# Shaping a minibinder against a DUF503 protein

The target is a DUF503 domain-containing protein from Dictyoglomus: MLIGVCRVIISIPDSFSLKEKRKVKRSIVDRVRAKFNVSIAEVDSQEIWNELVLGISMVSTESKHIYEVMSEIIKLIEEQKEAELIDYEIDIL

Our starting design is a minibinder of 68 residues: DPVKDLLKELIEIADKLERTVDDAEAEVDDDPENEDKRALLAFLQKALTDLFYFMFGIVRVHNYIHNN

Predicted complex (target, then binder):
């Protein structure tokens, strides 16, 4: 059993309210949850209108599967029109 | 491995807490001037943040020990 964790830093440059950020967050999170069996939540910068920090965690039997899932989630985030990927970090236990 | 078993349990708790935060966000968005709903949301957000950083910390300490 392997544990994968990922932290993603996302900019939402055209957001000027928490309500606008939450709409973009909801879109990303709902799509990720619909496609992947992962835990995903906003884990930092909750009071910042144009920054979204997501934490993602999962269990798998193979590290290859963890990297594949996390890479697909990163791709999904990069495809979100309102969002700009700033950085991400994947760790496996 | 008890560390991995603990992390699996924390992920399951995080999943439930995420859903609770989602519900609390919807309550605030529907009633934005309600101080009690905003306070509950802030508390749940902090709890979820702390849980994720606790999980990240466990993973990083484990990886640090094995790399040093």
């Amino acid at each position: 059993m392997l544990i994968g964790v990922c932290r993603v830093i996302i900019s939402i440059p055209d957001s000027f309210s928490l309500k606008e950020k939450r709409k973009v967050k909801r879109s990303i999170v709902d799509r990720v949850r619909a496609k992947f069996n992962v835990s995903i939540a906003e884990v930092d910068s909750q009071e910042i209108w144009n920054e979204l920090v997501l934490g993602i965690s999962m269990v798998s039997t193979e590290s290859k599967h963890i990297y594949e899932v996390m890479s697909e989630i990163i791709k999904l985030i990069e495809e979100q029109k309102e969002a700009e990927l700033i950085d991400y970090e994947i760790d496996i236990l | 491995d008890p560390v991995k078993d603990l992390l699996k349990e924390l992920i399951e708790i995080a999943d439930k807490l995420e859903r609770t935060v989602d519900d609390a966000e919807a309550e605030v968005d529907d009633d934005p001037e309600n101080e009690d709903k905003r306070a509950l949301l802030a508390f749940l957000q902090k709890a979820l943040t702390d849980l994720f950083y606790f999980m990240f910390g466990i993973v990083r300490v484990h990886n640090y020990i094995h790399n040093n």

The binder lays two helices across the target's strands, where I3, V5, A41, V43 and L93 offer nonpolar surface. Beside them, the target presents a positively charged helical patch of R22, K25, R26 and R33, a loop carrying D44 and Q46, and the charged strand residues R7, E89 and D91.

Every structure and outcome here is a model's prediction, not an experimental result. Each variant makes one substitution in the template, meaning the best binder design so far, and is compared with it.

## 1. K8->P

Is binding to the target worse or better with K8->P? Neither; it is predicted to be about the same.

In the binder's first helix, K8 rests against target M1 and V59. Proline keeps that company and adds target I3, while binder I11 loses touch with I3. Proline often disrupts helices, but may be tolerated this near the start of one. The template keeps K8.

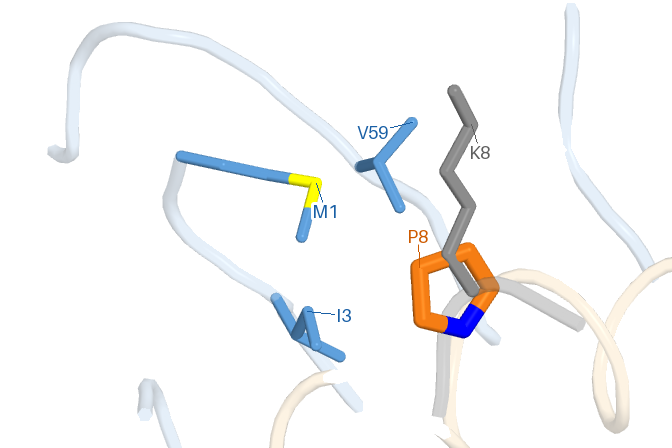
K8->P is shown with the old side chain in gray, the new one in orange, and target M1, I3 and V59 in blue. Each close-up shows one of several predicted models, with close polar atoms joined by dashes; only those that persist from model to model count as bonds in the text.

## 2. L7->E

Does L7->E make this a better binder? No, the prediction is for a worse one.

Binder L7 lies against target I3 and L93. With glutamate, the binder cannot be placed reliably, so we have no new contacts to read. A charge is plausibly unwelcome among those hydrocarbon side chains. L7 stays.

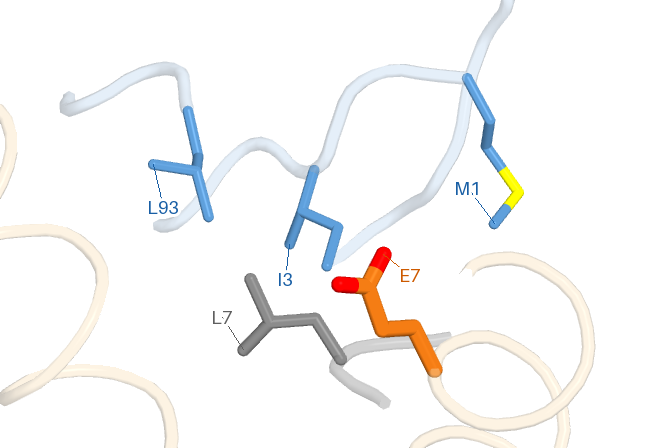
L7->E is shown beside target M1, I3 and L93.

## 3. L48->K

Is binding lost with L48->K? Yes, predicted binding declines.

L48, in the binder's second helix, touches target A41. The lysine variant yields no trustworthy arrangement of the complex, so we can only infer that a long, charged side chain suits this small nonpolar spot poorly. The template is unchanged.

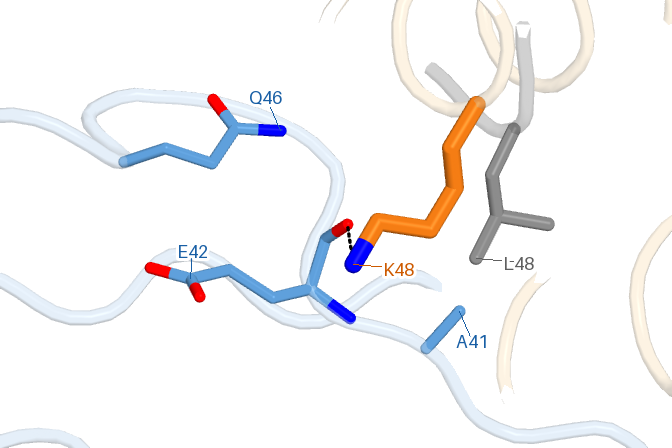
L48->K appears with target A41, E42 and Q46.

## 4. L48->A

Is binding worse or better with L48->A? Far better, as modelled.

Alanine gives up leucine's contact with target A41 and only grazes target E42 and V43. Elsewhere, binder Y53 gains contact with target R7, and binder F56 with target E89. Binder L7 leaves target L93, and binder E18 loses its salt bridge to target R33 and hydrogen bond to target S39.

How could less side chain help? Binder L48 and E18 both abut target A41 in the starting design, so trimming one may relieve crowding and let the helices settle. This variant becomes the template.

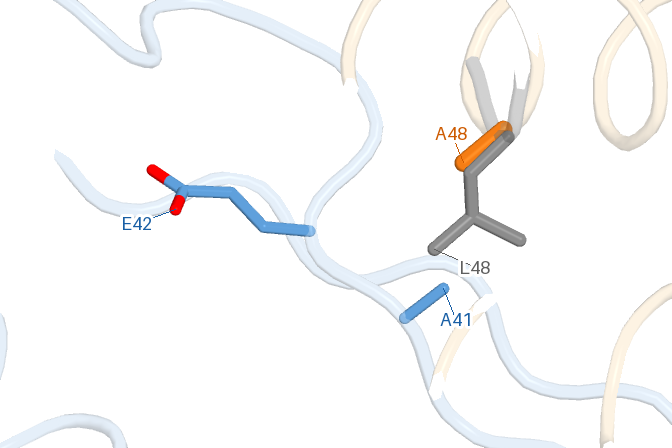
L48->A is drawn next to target A41 and E42.

## 5. T49->I

Does T49->I improve the binder? No, it is expected to bind less well.

Binder T49 touches target V43 and forms hydrogen bonds with the V43 backbone and target Q46. Isoleucine touches both residues but has no hydroxyl to bond with, which probably explains the decline. We keep T49.

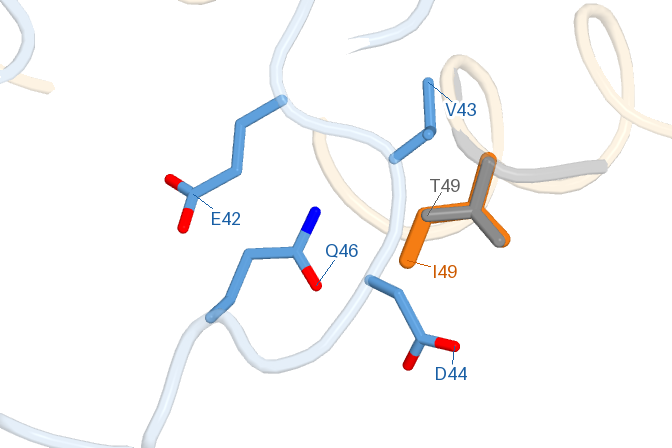
T49->I is shown among target E42, V43, D44 and Q46.

## 6. E25->W

Is binding lost with E25->W? No, it is roughly preserved in the prediction.

Binder E25 leans on target R22 and forms salt bridges with target K25 and R26, but also sits near the like charge of target E42. Tryptophan retains only the R22 contact. Binder R19 and D22 lose contacts with the basic patch too, while binder E18 gains a salt bridge to target K25 and other contacts form farther away. The gains and losses may cancel. E25 stays.

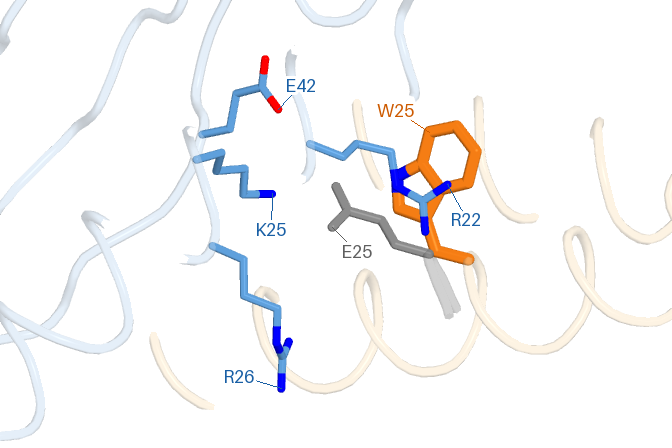
E25->W appears with target R22, K25, R26 and E42.

## 7. E18->A

Is binding worse or better with E18->A? Better, by the computed ranking.

In this template, binder E18 touches target A41 without a salt bridge or hydrogen bond to the target. Alanine keeps that contact, and binder D15 now settles against target S39. Removing a bulky, unpaired charge probably lets the helix lie more comfortably on the strand. A18 joins A48 in the template.

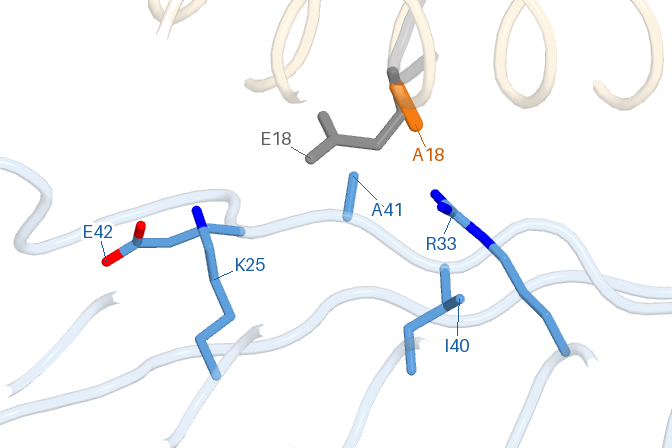
E18->A is shown with target K25, R33, I40, A41 and E42.

## 8. T49->S

Does T49->S make a better binder? No, its predicted binding is little different.

Serine preserves threonine's contact with target V43 and the hydrogen bond to its backbone. The bond to target Q46 goes, as does the salt bridge from binder E25 to target R26. Compare isoleucine: together, the variants suggest that a hydroxyl reaching the target backbone is what matters. The template retains T49.

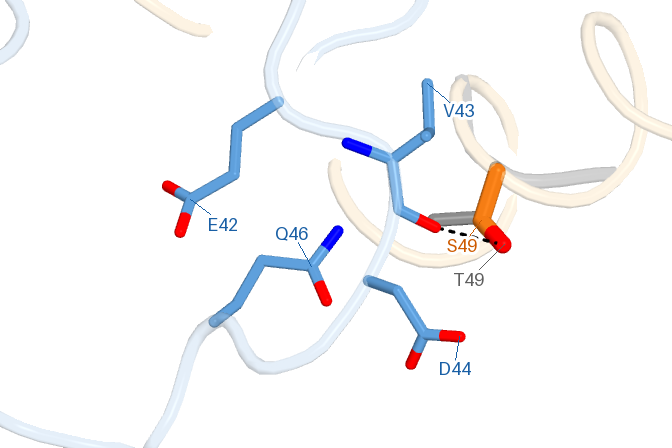
T49->S is drawn beside target E42, V43, D44 and Q46.

## 9. L41->Y

Does binding suffer with L41->Y? Yes, it declines in the model.

Leucine and tyrosine alike only brush target R22. Farther off, binder I11 and F52 gain contacts around target S39, but binder A18 leaves target A41, and the hydrogen bonds from binder D15 to target S39 and from binder T49 to target V43 disappear. The larger ring may shift how the whole binder sits. L41 stays.

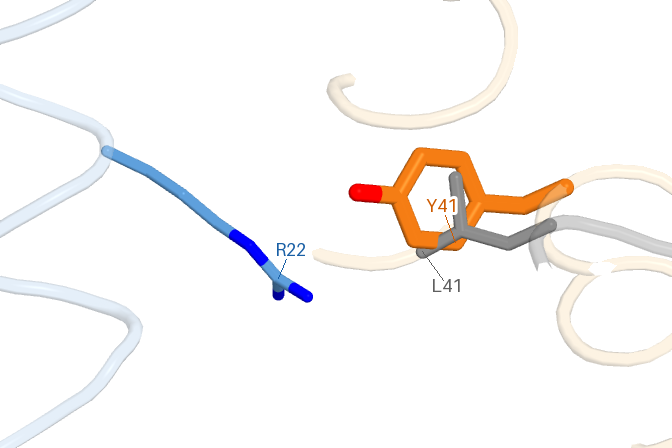
L41->Y is shown near target R22.

## 10. A48->L

Is binding worse or better with A48->L? Neither; the prediction hardly moves.

Alanine skims target V43, whereas the restored leucine reaches target A41. Binder Y53 gains a hydrogen bond to target D44, while binder D15 and A18 lose their hold on target S39 and A41, respectively.

Why doesn't this undo the large gain of variant 4? Binder position 18 is now alanine, so there may be room for leucine. A substitution's effect can depend on its neighbors. We keep A48.

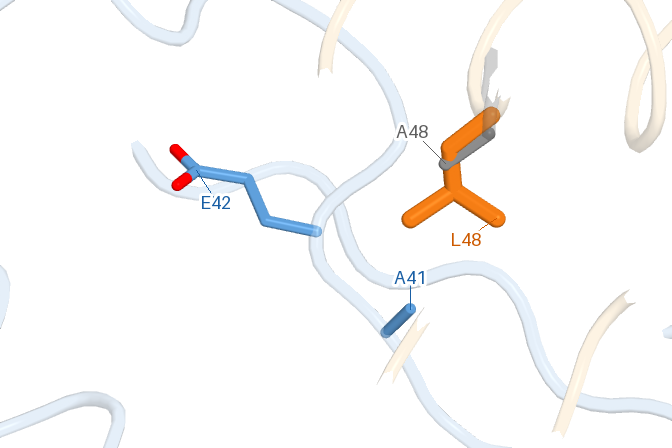
A48->L appears beside target A41 and E42.

## 11. K8->R

Does K8->R make this a better binder? No, it is predicted to be much the same.

Arginine lies against target M1 and V59 just as lysine does. Both are long and positively charged, and they appear interchangeable here. K8 remains.

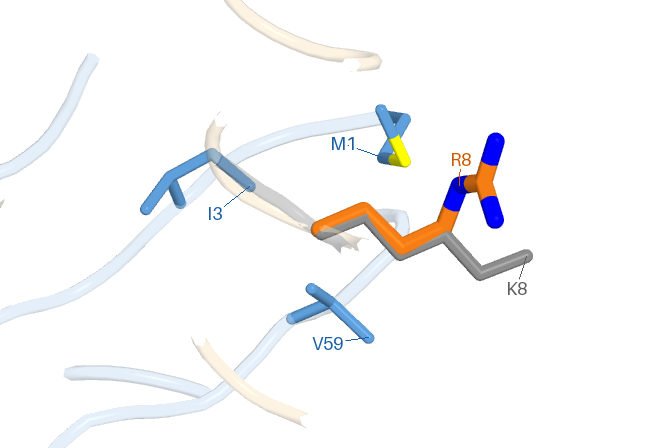
K8->R is drawn with target M1, I3 and V59.

## 12. K8->L

Is binding lost with K8->L? Yes, computed binding weakens.

Leucine keeps lysine's contacts with target M1 and V59 and adds target I3. Binder L7 also gains target L93, and binder V59 gains target I92. The contacts do not explain the decline, especially since proline touches the same residues without penalty. The template keeps K8.

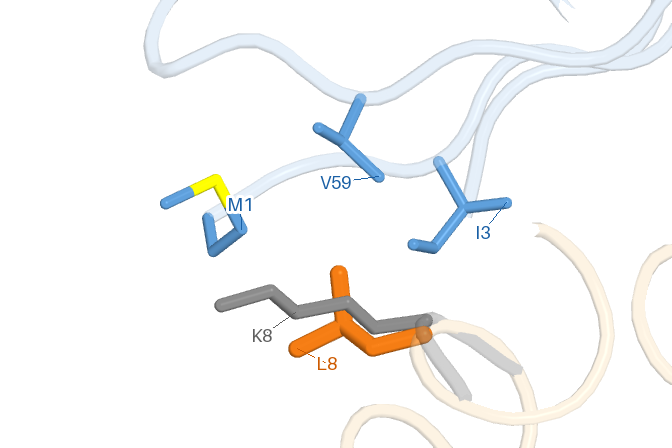
K8->L is shown next to target M1, I3 and V59.

## 13. V59->K

Is binding worse or better with V59->K in the binder? Worse, according to the prediction.

Valine nestles against target V5, D91 and L93. Lysine keeps L93, forms a salt bridge with D91 and bonds to the backbone of target I92, but leaves V5. Binder K4, E25 and F56 also lose contacts. The new polar interactions apparently cannot repay the lost packing, so valine stays.

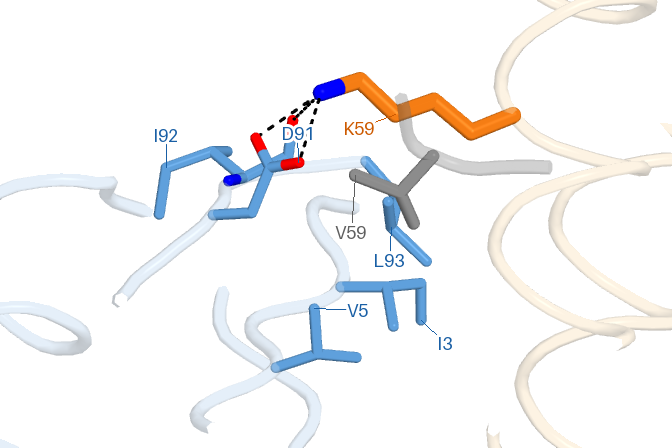
V59->K appears among target I3, V5, D91, I92 and L93.

## 14. F56->H

Does F56->H improve the binder? No, modelled binding is about level.

Binder F56 rests on target V5, R7 and E89. Histidine exchanges that packing for a hydrogen bond to target D91, seemingly an even trade. The template is unchanged.

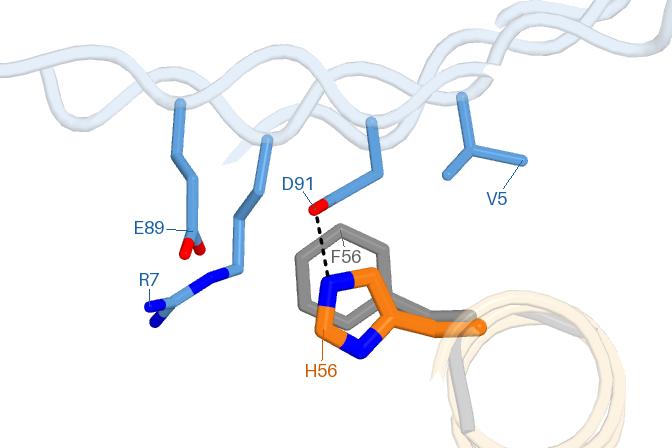
F56->H is shown with target V5, R7, E89 and D91.

## 15. F52->L

Is binding lost with F52->L? Yes, predicted binding falls sharply.

Binder F52 spans target R7, V43 and G55; leucine reaches only V43. Despite some gains elsewhere, binder Y53, F56 and V59 lose contacts along the same helix. Glycine has no side chain, so target G55 probably leaves a shallow hollow that a flat ring covers well. We keep F52.

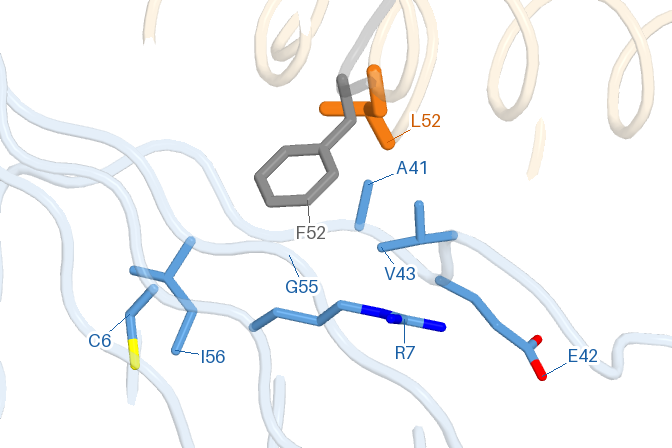
F52->L is drawn with target residues including R7, A41, V43 and G55.

## 16. N67->H

Is binding worse or better with N67->H? Neither; it is expected to stay about the same.

This position lies near the binder's C-terminus, where neither asparagine nor histidine makes lasting contact with the target. That likely explains the indifference. N67 stays.

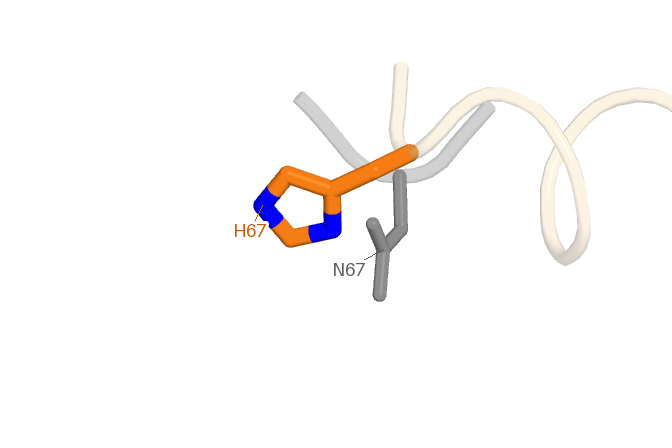
N67->H is shown with no target residue close enough to draw.

## 17. F56->L

Does F56->L make this a better binder? Yes, the model predicts that it does.

Leucine keeps phenylalanine's contact with target V5 and trades target R7 and E89 for D91. Binder Y53 gains a hydrogen bond to target R7, binder R60 leans on target D91, and binder F52 reaches target V5 as binder V59 leaves it. A compact nonpolar side chain may give its neighbors room while preserving the V5 contact that histidine gives up. L56 enters the template.

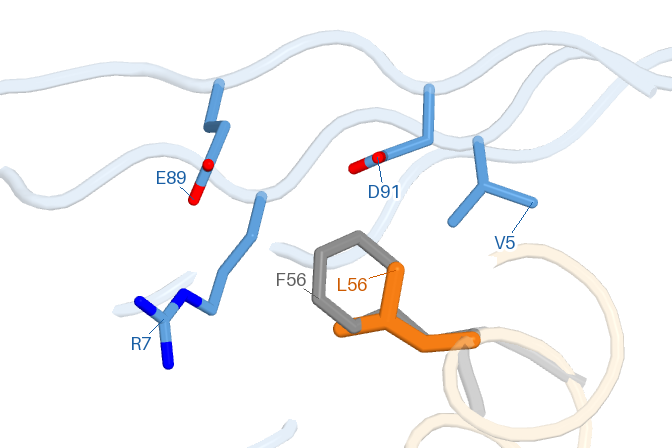
F56->L appears beside target V5, R7, E89 and D91.

## 18. F52->M

Does binding suffer with F52->M? Yes, the predicted decline is large.

Methionine retains phenylalanine's contacts with target V5, V43 and G55 but misses target R7. Among other shifts, binder Y53 loses its hydrogen bond to R7, and binder R60 comes close to that same positive charge. As with leucine, being nonpolar seems insufficient without the broad, rigid ring. F52 stays.

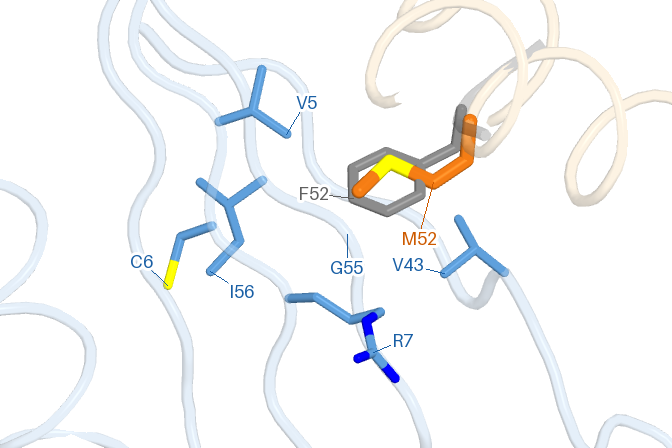
F52->M is shown with target residues including V5, R7, V43 and G55.

## What does this target want?

The best design carries E18->A, L48->A and F56->L. It is predicted to bind far better than the start, with a confidently modelled interface.

Its sequence is: DPVKDLLKELIEIADKLARTVDDAEAEVDDDPENEDKRALLAFLQKAATDLFYFMLGIVRVHNYIHNN

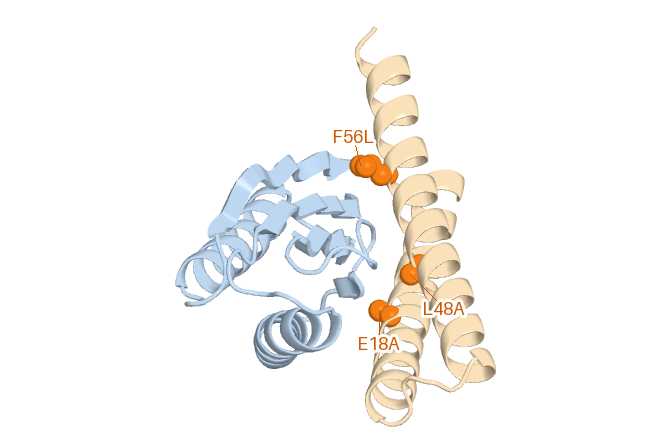
The whole final complex shows the target in pale blue, the binder in pale orange, and the side chains that differ from the start as orange spheres.

At the center of the interface, the predictions favor phenylalanine at binder position 52, over target V5, R7, V43 and G55, and a hydroxyl at 49 to bond with the target's V43 backbone. They favor aliphatic side chains at binder positions 7, 56 and 59, facing target I3, V5 and L93. Near target A41 they prefer little bulk: alanine at binder positions 18 and 48, although leucine at 48 is tolerated once 18 is small.

At the edges, binder D22, E25 and D29 pair with the target's basic patch, and binder R60 with target E89 and D91. Of these binder positions only 25 is varied, and it tolerates tryptophan.

Above all, the predictions argue against replacing the ring at binder position 52 with leucine or methionine. They also disfavor glutamate at 7, lysine at 48 or 59, isoleucine at 49, tyrosine at 41 and leucine at 8. A close fit to the target's strands appears to matter more than simply adding contacts.